Target, an immunity protein 35 domain-containing protein from Streptomycetaceae: MTRDEAVEAARAHLREVYGDGPPTIVMLPELSVEHDAAWAVRFDSQEHIDTGDITQAPMVRVVAVFKDGSFVGFPPSAYTTEQSKTWLATGQRPRKPF

Starting nanobody: QVQLVESGGGMVQPGGSLRLSCAASGFTFSTSNMSWVRRAPGKGPEWVSDIDHFLDFTYYADSVKGRFTISRDNAKNTLYLQMNSLKPEDTALYYCVKIGIGGGGMSFSWGQGTQVTVSS

Computed backbone of the complex, before any changes:
């Protein structure tokens, strides 16, 4: 799965979540990161970018896109950085949820 | 009780560097999104940077991009702001801010701030 394919999968998911806005979704392909099993696709809102007002940013500004097609969506909010790295590398979820 | 204690502020000349620290307690730091916000004399609050807990993804205001670097150390419950190439316009009280979820949206917890003064 290429970066562009992952970005388009994430964009489709965000359209389901946010519709036509607000917030107005801006994809950040150059800031998106490939892991072994998934892409971490970054995005922001145009409103946050334009105003610098953090209250206009989406609460979550990353979509996980798994290369095997098993998951497209937001990371679980309770994951630490290390749990997230393991999940994106292997598909394995932490033993203790929240 | 959320506690956020900033340090590392001071006086520097233009072009200088400072590193701010924020010691955090009273919440699970490793799963909290964190931010730096500054208030210049006579001005309202200005967002500077934030860092998420997912992959430590960083976001910066245009006015500080390329000069400031936010980071965190989850083992020490500490948030950092490395400030390079400082300008007089960076003079402000800098606050460490915890971003969380409250009833109906985002919630914010603020430290007391640390003063940064950039002057000749």
């Amino acid at each position: 799965m290429t970066r562009d394919e992952a970005v388009e999968a994430a964009r489709a998911h965000l359209r389901e979540v946010y519709g036509d806005g607000p917030p107005t979704i801006v994809m950040l392909p150059e800031l998106s990161v490939e892991h072994d099993a998934a892409w971490a696709v970054r995005f922001d809102s145009q409103e946050h970018i334009d105003t610098g007002d953090i209250t206009q940013a989406p609460m979550v500004r990353v979509v996980a896109v798994f290369k095997d097609g098993s998951f497209v969506g937001f990371p679980p909010s309770a994951y630490t950085t290390e749990q997230s790295k393991t999940w994106l590398a292997t598909g394995q979820r932490p033993r203790k949820p929240f | 009780q959320v506690q956020l204690v900033e340090s590392g502020g001071g006086m520097v000349q233009p072009g200088g560097s400072l590193r701010l620290s924020c010691a955090a307690s009273g919440f699970t730091f490793s799963t909290s999104n964190m931010s730096w916000v500054r208030r210049a004399p006579g001005k309202g609050p200005e967002w500077v940077s934030d860092i998420d807990h997912f992959l430590d993804f960083t976001y910066y205001a245009d006015s500080v991009k390329g000069r400031f670097t936010i980071s965190r150390d989850n083992a020490k419950n500490t948030l950092y702001l490395q400030m390079n190439s400082l300008k007089p316009e960076d003079t402000a009280l800098y606050y460490c801010v915890k971003i969380g979820i409250g009833g109906g949206g985002m919630s914010f917890s603020w430290g007391q701030g640390t003063q940064v003064t950039v002057s000749s």

The site took in target strand residues Ala40, Arg42 and Val62, helical patches around Ile54 and Ser84, and loops carrying Met59, Arg61 and Pro75 to Thr80. The binder's CDR2 made most of the contacts, while CDR3 lay against the target's Ile54 and Met59. Numbering is sequential along each chain and follows no antibody scheme.

All structures and binding effects here were computed rather than measured. Each mutant was built on and compared with the template, meaning the best design up to that point.

## Leu55Glu/Phe57Leu

In CDR2, Leu55 touched the target's His35, Ser84, Lys85 and Leu88, and Phe57 rested on its Val33, Ala40, Arg42 and Val62. Introducing Leu55Glu/Phe57Leu was predicted to lower binding. No reliable pose emerged. A charge beside target Leu88 or the loss of the ring could have been responsible.

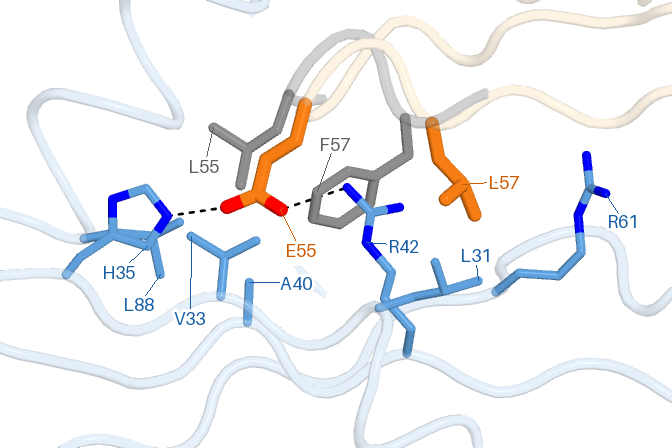
Leu55Glu/Phe57Leu, with old side chains in gray, new ones in orange and target residues, including Val33, Arg42 and Leu88, in blue. In every panel, a dashed line is a polar contact in that particular model; the text follows the consensus of the predictions, so the two can differ.

## Phe54Thr

Phe54 in CDR2 contacted the target's Val62, Pro75, Ser84, Trp87 and Leu88, with a backbone hydrogen bond to that serine. Once Phe54Thr was in the sequence, predicted affinity was lower. The mutant could not be placed with confidence, but a small polar side chain probably suited this greasy patch poorly.

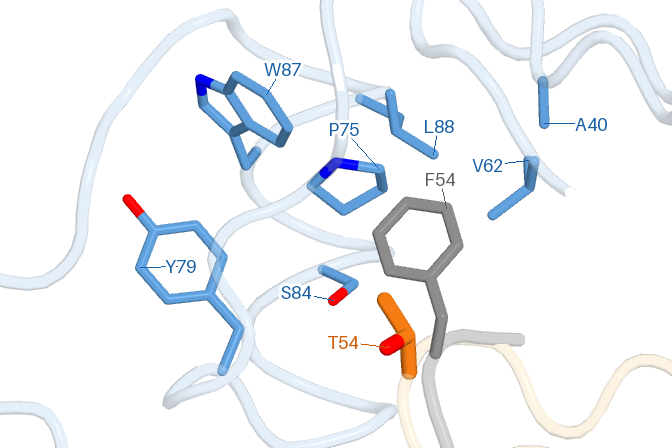
Phe54Thr beside target Val62, Pro75, Trp87 and Leu88.

## Ile99Pro/Phe108Val

In CDR3, Ile99 grazed the target's Ile54, and Phe108 covered its Ile54 and Thr55. Following Ile99Pro/Phe108Val, the nanobody was predicted to bind more weakly. Its position was uncertain. Proline may have distorted the base of the loop, or valine may have been too short to replace the ring.

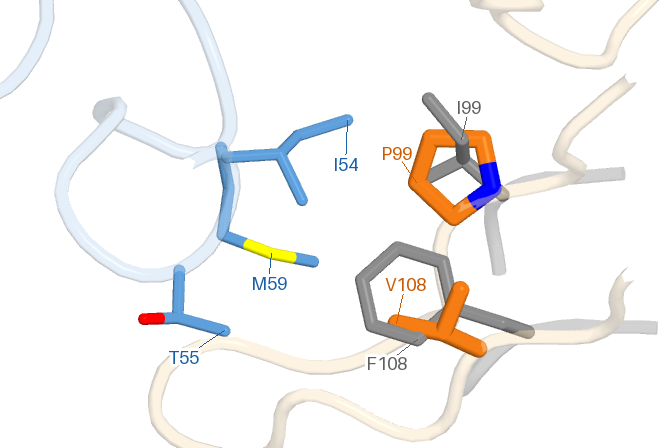
Ile99Pro/Phe108Val with target Ile54, Thr55 and Met59.

## Asp56Asn

Asp56 in CDR2 sat against the target's Thr81 and hydrogen-bonded to it. With Asp56Asn, predicted binding improved, and the mutant became the template. Asn56 only brushed that threonine, and binder Phe54 lost its backbone bond to target Ser84. The contacts did not explain the gain, though a neutral amide may have been cheaper to shield from water than a carboxylate.

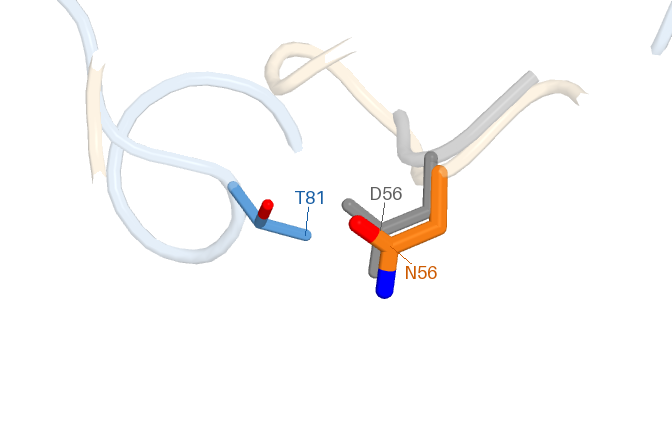
Asp56Asn next to target Thr81.

## Thr31Ile

Thr31 in CDR1 leaned on the target's Thr80. Thr31Ile tended to leave computed binding alone and was not carried forward. Isoleucine kept the same contact, and binder Phe54 regained its backbone bond to target Ser84. The threonine hydroxyl apparently mattered little in this template.

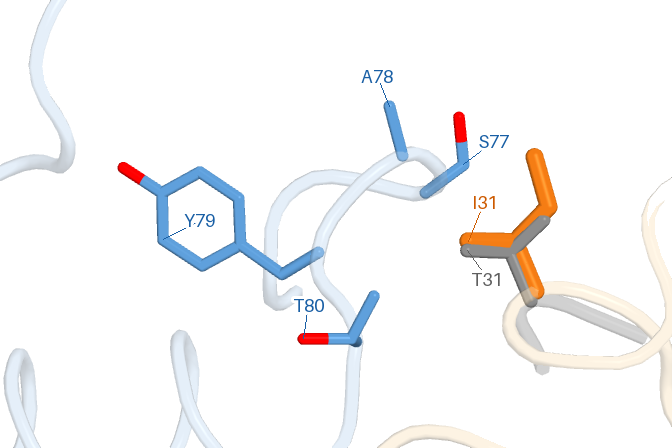
Thr31Ile alongside target Ser77, Ala78, Tyr79 and Thr80.

## Phe54Pro

In the current template, binder Phe54 touched the target's Val62 and Pro75. The modelled interaction gained strength with Phe54Pro, which was kept.

Pro54 met target Pro75 and Ser84 and made a backbone hydrogen bond to target Thr81. Elsewhere, binder Asn33 bonded to the backbone of target Met59, and binder Asp52 formed a salt bridge with target Arg61, while the binder's Thr31 and His53 lost contacts. Proline, nonpolar and rigid, may have reseated CDR2 in a way threonine could not.

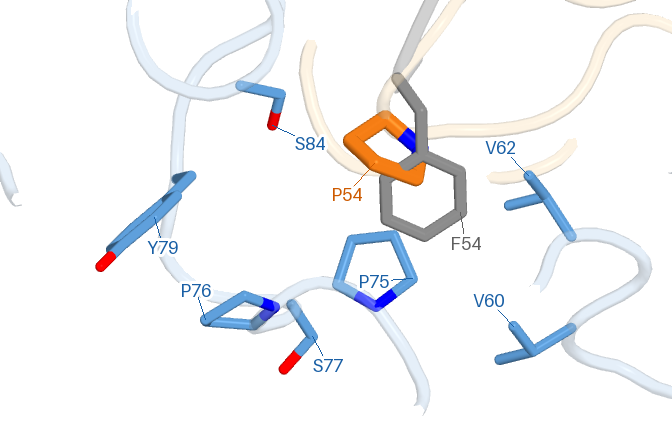
Phe54Pro among target Val62, Pro75 and Ser84.

## Phe57Ile

Binder Phe57 still lay across the target's Val33, Ala40, Arg42 and Val62. Introducing Phe57Ile was predicted to lower binding sharply. There was no dependable structure to inspect. Hydrophobicity alone seemed insufficient, perhaps because a branched side chain could not lie against the arginine as a flat ring can.

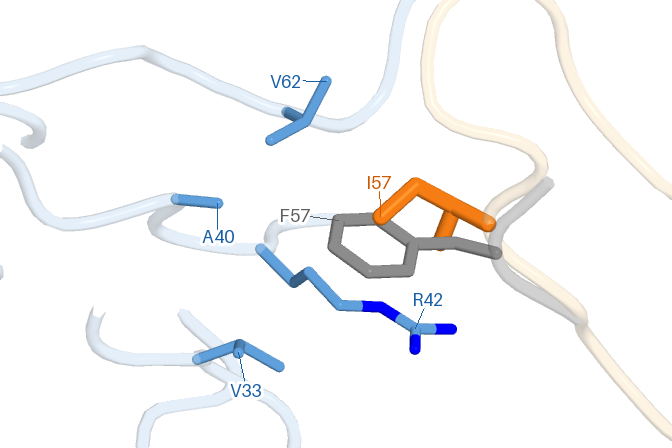
Phe57Ile with target Val33, Ala40, Arg42 and Val62.

## Phe57Glu

Phe57Glu replaced the same ring, next to target Arg42, with an acid. Once it was in place, expected affinity was much lower, and no clear pose was found. Any attraction to the arginine was probably outweighed by losing the ring and putting a charge among nonpolar residues.

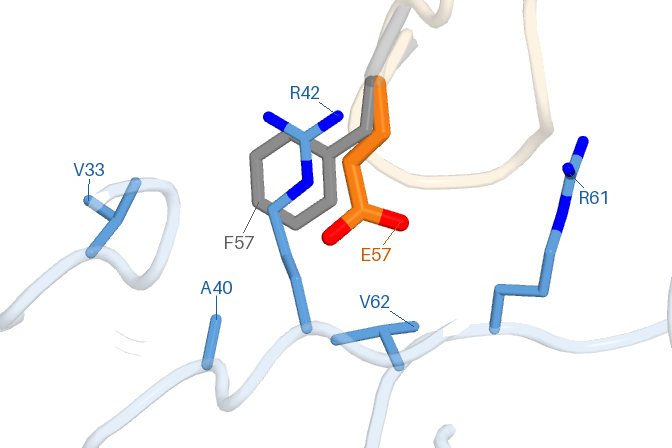
Phe57Glu laid onto the earlier design's pose, near target Val33, Arg42, Arg61 and Val62.

## Pro54Gln/Phe57Leu

Binder Pro54 contacted the target's Pro75, Thr81 and Ser84, and binder Phe57 covered the patch around target Arg42. Following Pro54Gln/Phe57Leu, predicted binding was far weaker, with no trustworthy placement. This fitted a need for a ring at position 57, but the glutamine's share could not be separated out.

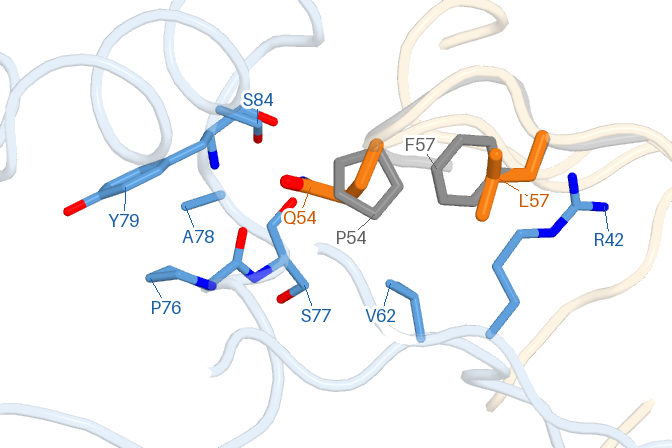
Pro54Gln/Phe57Leu overlaid on the earlier design's pose, with target Arg42, Val62, Ser77 and Ser84.

## Gly100Asn/Met106Glu

In CDR3, Gly100 skimmed the target's Met59, and Met106 pressed against it. With Gly100Asn/Met106Glu, computed binding worsened greatly. The geometry of the complex was unresolved. Glutamate was likely a poor partner for methionine, and the loop may also have needed glycine's flexibility.

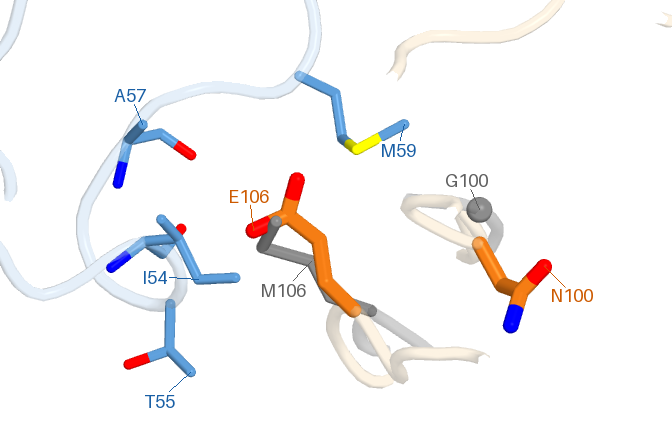
Gly100Asn/Met106Glu placed on the earlier design's pose, beside target Ile54, Ala57 and Met59.

## Thr31Ile on the Pro54 template

Thr31Ile came up again, now in a template where binder Thr31 had no stable target contact. This time the swap made predicted binding much worse. Ile31 only grazed the target's Ser77 and Tyr79, which hardly explained so large a drop. A shift in seating after Phe54Pro may have made isoleucine harder to accommodate.

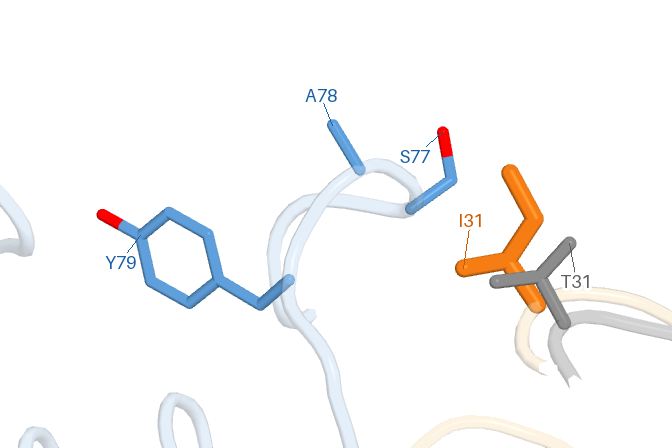
Thr31Ile near target Ser77, Ala78 and Tyr79.

## Pro54Trp/Ser107Val

Binder Pro54 touched the target's Pro75, Thr81 and Ser84, whereas Ser107 in CDR3 had no lasting contact. The modelled interaction gained a great deal of strength with Pro54Trp/Ser107Val, and both swaps entered the template.

Trp54 spread over the target's Val60, Pro75 and Ser77, hydrogen-bonded to the backbone of its Pro76, and made a backbone bond to its Ser84. Binder His53 gained backbone bonds to target Thr81, although the binder's Asn33 and Trp47 lost contacts. Val107 stayed off the target, so the broad indole with its NH donor was the likelier cause, but neither swap was tested alone.

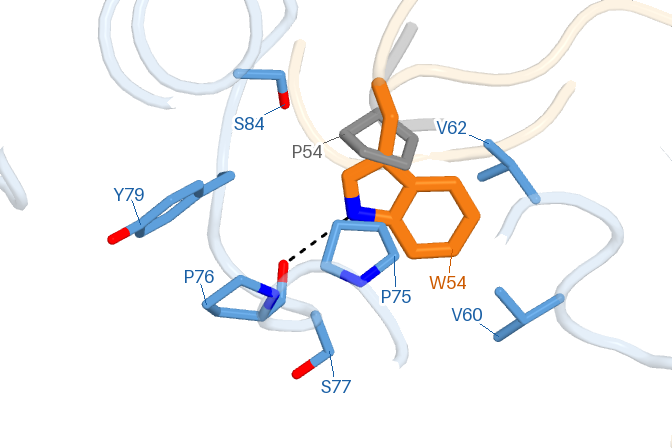
Pro54Trp with target Val60, Pro75, Pro76, Ser77 and Ser84.

## Met106Ser

Met106 in CDR3 now spanned the target's Ile54 and Met59. Introducing Met106Ser was predicted to lower binding steeply. Serine still reached the methionine but lost the isoleucine, and new contacts from binder Trp47 to target His48 and Gly52 did not compensate. A long nonpolar side chain was probably needed to fill this space.

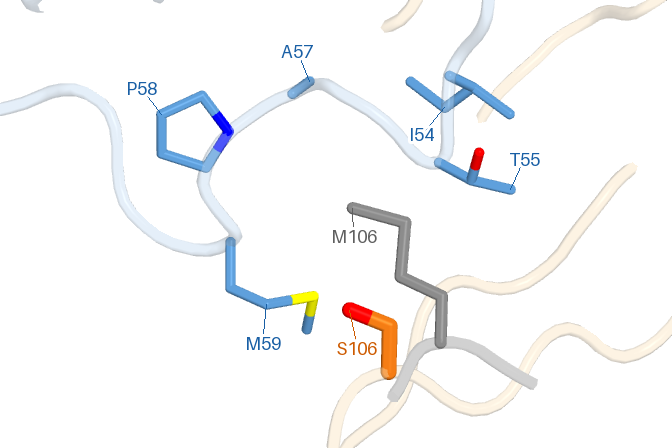
Met106Ser beside target Ile54, Ala57, Pro58 and Met59.

## His53Tyr/Phe57Glu

In CDR2, His53 hydrogen-bonded to the backbone of target Tyr79 and, through its own backbone, to target Thr81. Binder Phe57 remained on the target's Arg42 patch. Once His53Tyr/Phe57Glu was in the sequence, predicted affinity was far lower, and no convincing pose appeared. Phe57Glu had been very damaging alone, so this said little about the tyrosine.

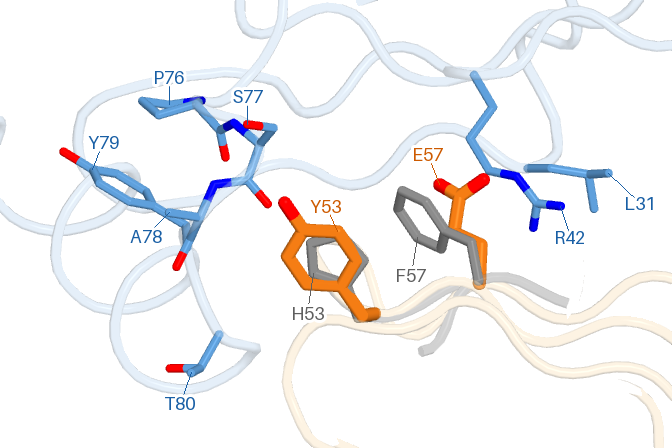
His53Tyr/Phe57Glu superimposed on the earlier design's pose, with target Arg42, Ser77 and Tyr79.

## Thr31Arg/His53Tyr

Binder Thr31 rested on target Ala78, and binder His53 held its bonds to target Tyr79 and Thr81. Following Thr31Arg/His53Tyr, the nanobody was expected to bind far more weakly. Arg31 made only glancing contact with the target's Ser77 and Ala78. Tyr53 bonded to the backbone of target Ser77 but lost the bond to Tyr79 and part of the pairing with Thr81. Either larger side chain may have disturbed the fit along this loop.

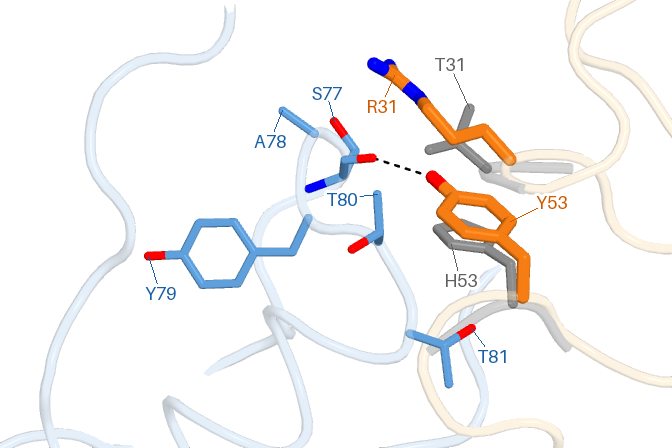
Thr31Arg/His53Tyr along target residues Ser77 to Thr81.

## Phe108Trp

Phe108 in CDR3 sat on the target's Ile54 and Thr55. For Phe108Trp, the prediction was much worse binding. Tryptophan kept the same partners, but binder Met106 lost target Ile54, and contacts shifted around binder Trp47 and Tyr59, just as with Met106Ser. The larger ring may have crowded the methionine out of place.

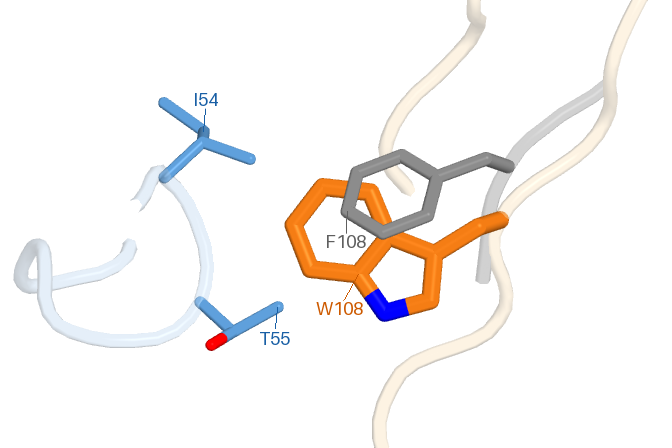
Phe108Trp against target Ile54 and Thr55.

## Phe57Val/Tyr59Met

In CDR2, Phe57 covered the target's Val33, Ala40, Arg42 and Val62, and Tyr59 touched its His48. Phe57Val/Tyr59Met worsened computed binding severely. The binder's new Met59 retained target His48, but Val57 reached only target Arg42. Reduced coverage at position 57 was the likelier explanation, though losing the other ring could also have mattered.

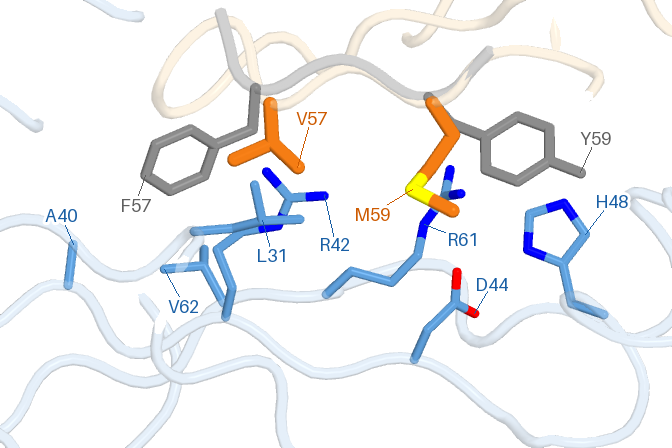
Phe57Val/Tyr59Met with target Ala40, Arg42, His48 and Val62.

## Phe57Tyr/Tyr59Phe

Phe57Tyr/Tyr59Phe in effect moved a hydroxyl from the binder ring on target His48 to the one on the target's Arg42 patch. The predicted interaction gained strength over the template, and both swaps were kept.

Tyr57 held the target's Arg42 and Val62 but gave up its Val33 and Ala40. Phe59 extended across target His48, Ile49 and Gly52, and binder Asn33 now touched target Met59 and bonded to its backbone. A less polar ring at binder position 59 may have nestled closer to the helix, but neither swap could be credited separately.

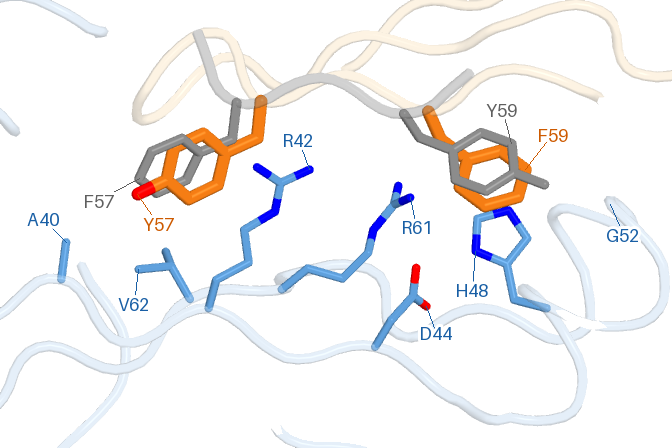
Phe57Tyr/Tyr59Phe among target Arg42, His48, Gly52 and Val62.

## The best design

That last mutant was the best overall: QVQLVESGGGMVQPGGSLRLSCAASGFTFSTSNMSWVRRAPGKGPEWVSDIDHWLNYTFYADSVKGRFTISRDNAKNTLYLQMNSLKPEDTALYYCVKIGIGGGGMVFSWGQGTQVTVSS

It differed from the start by Phe54Trp/Asp56Asn/Phe57Tyr/Tyr59Phe/Ser107Val. Its predicted binding was far better than the starting nanobody's, and its interface was modelled with confidence.

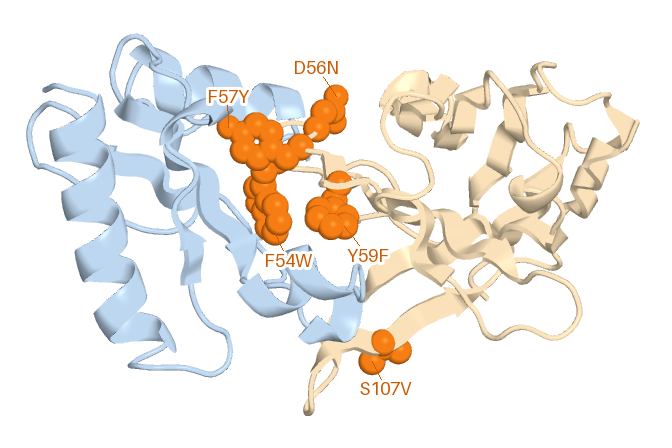
The whole final complex, with the target in pale blue, the binder in pale orange and side chains that differ from the start as orange spheres.

## What this target wanted

The predictions favored an interface carried by CDR2, with aromatic rings at binder positions 54, 57 and 59. The best designs had tryptophan at 54, where it both covered the target's Pro75 loop and hydrogen-bonded to it. Position 57 suited phenylalanine or tyrosine against target Arg42 and Val62, and phenylalanine at 59, paired with Tyr57, suited the target's His48 helix.

Around these rings, neutral Asn56 was preferred to aspartate. The best design also retained His53 bonded to the target backbone and Asp50 in a salt bridge with target Arg61. In CDR3, the predictions favored keeping Met106 and Phe108 over the nonpolar surface around the target's Ile54 and Met59.

The single swaps to avoid were isoleucine or glutamate at binder position 57, threonine at 54, serine at 106 and tryptophan at 108. Every mutant without a ring at 57 fared worse, as did the pairs that put glutamate at 55 or 106 or tyrosine at 53. Position 31 was safest left as threonine, since isoleucine was predicted to be harmless on one template and very costly on the next.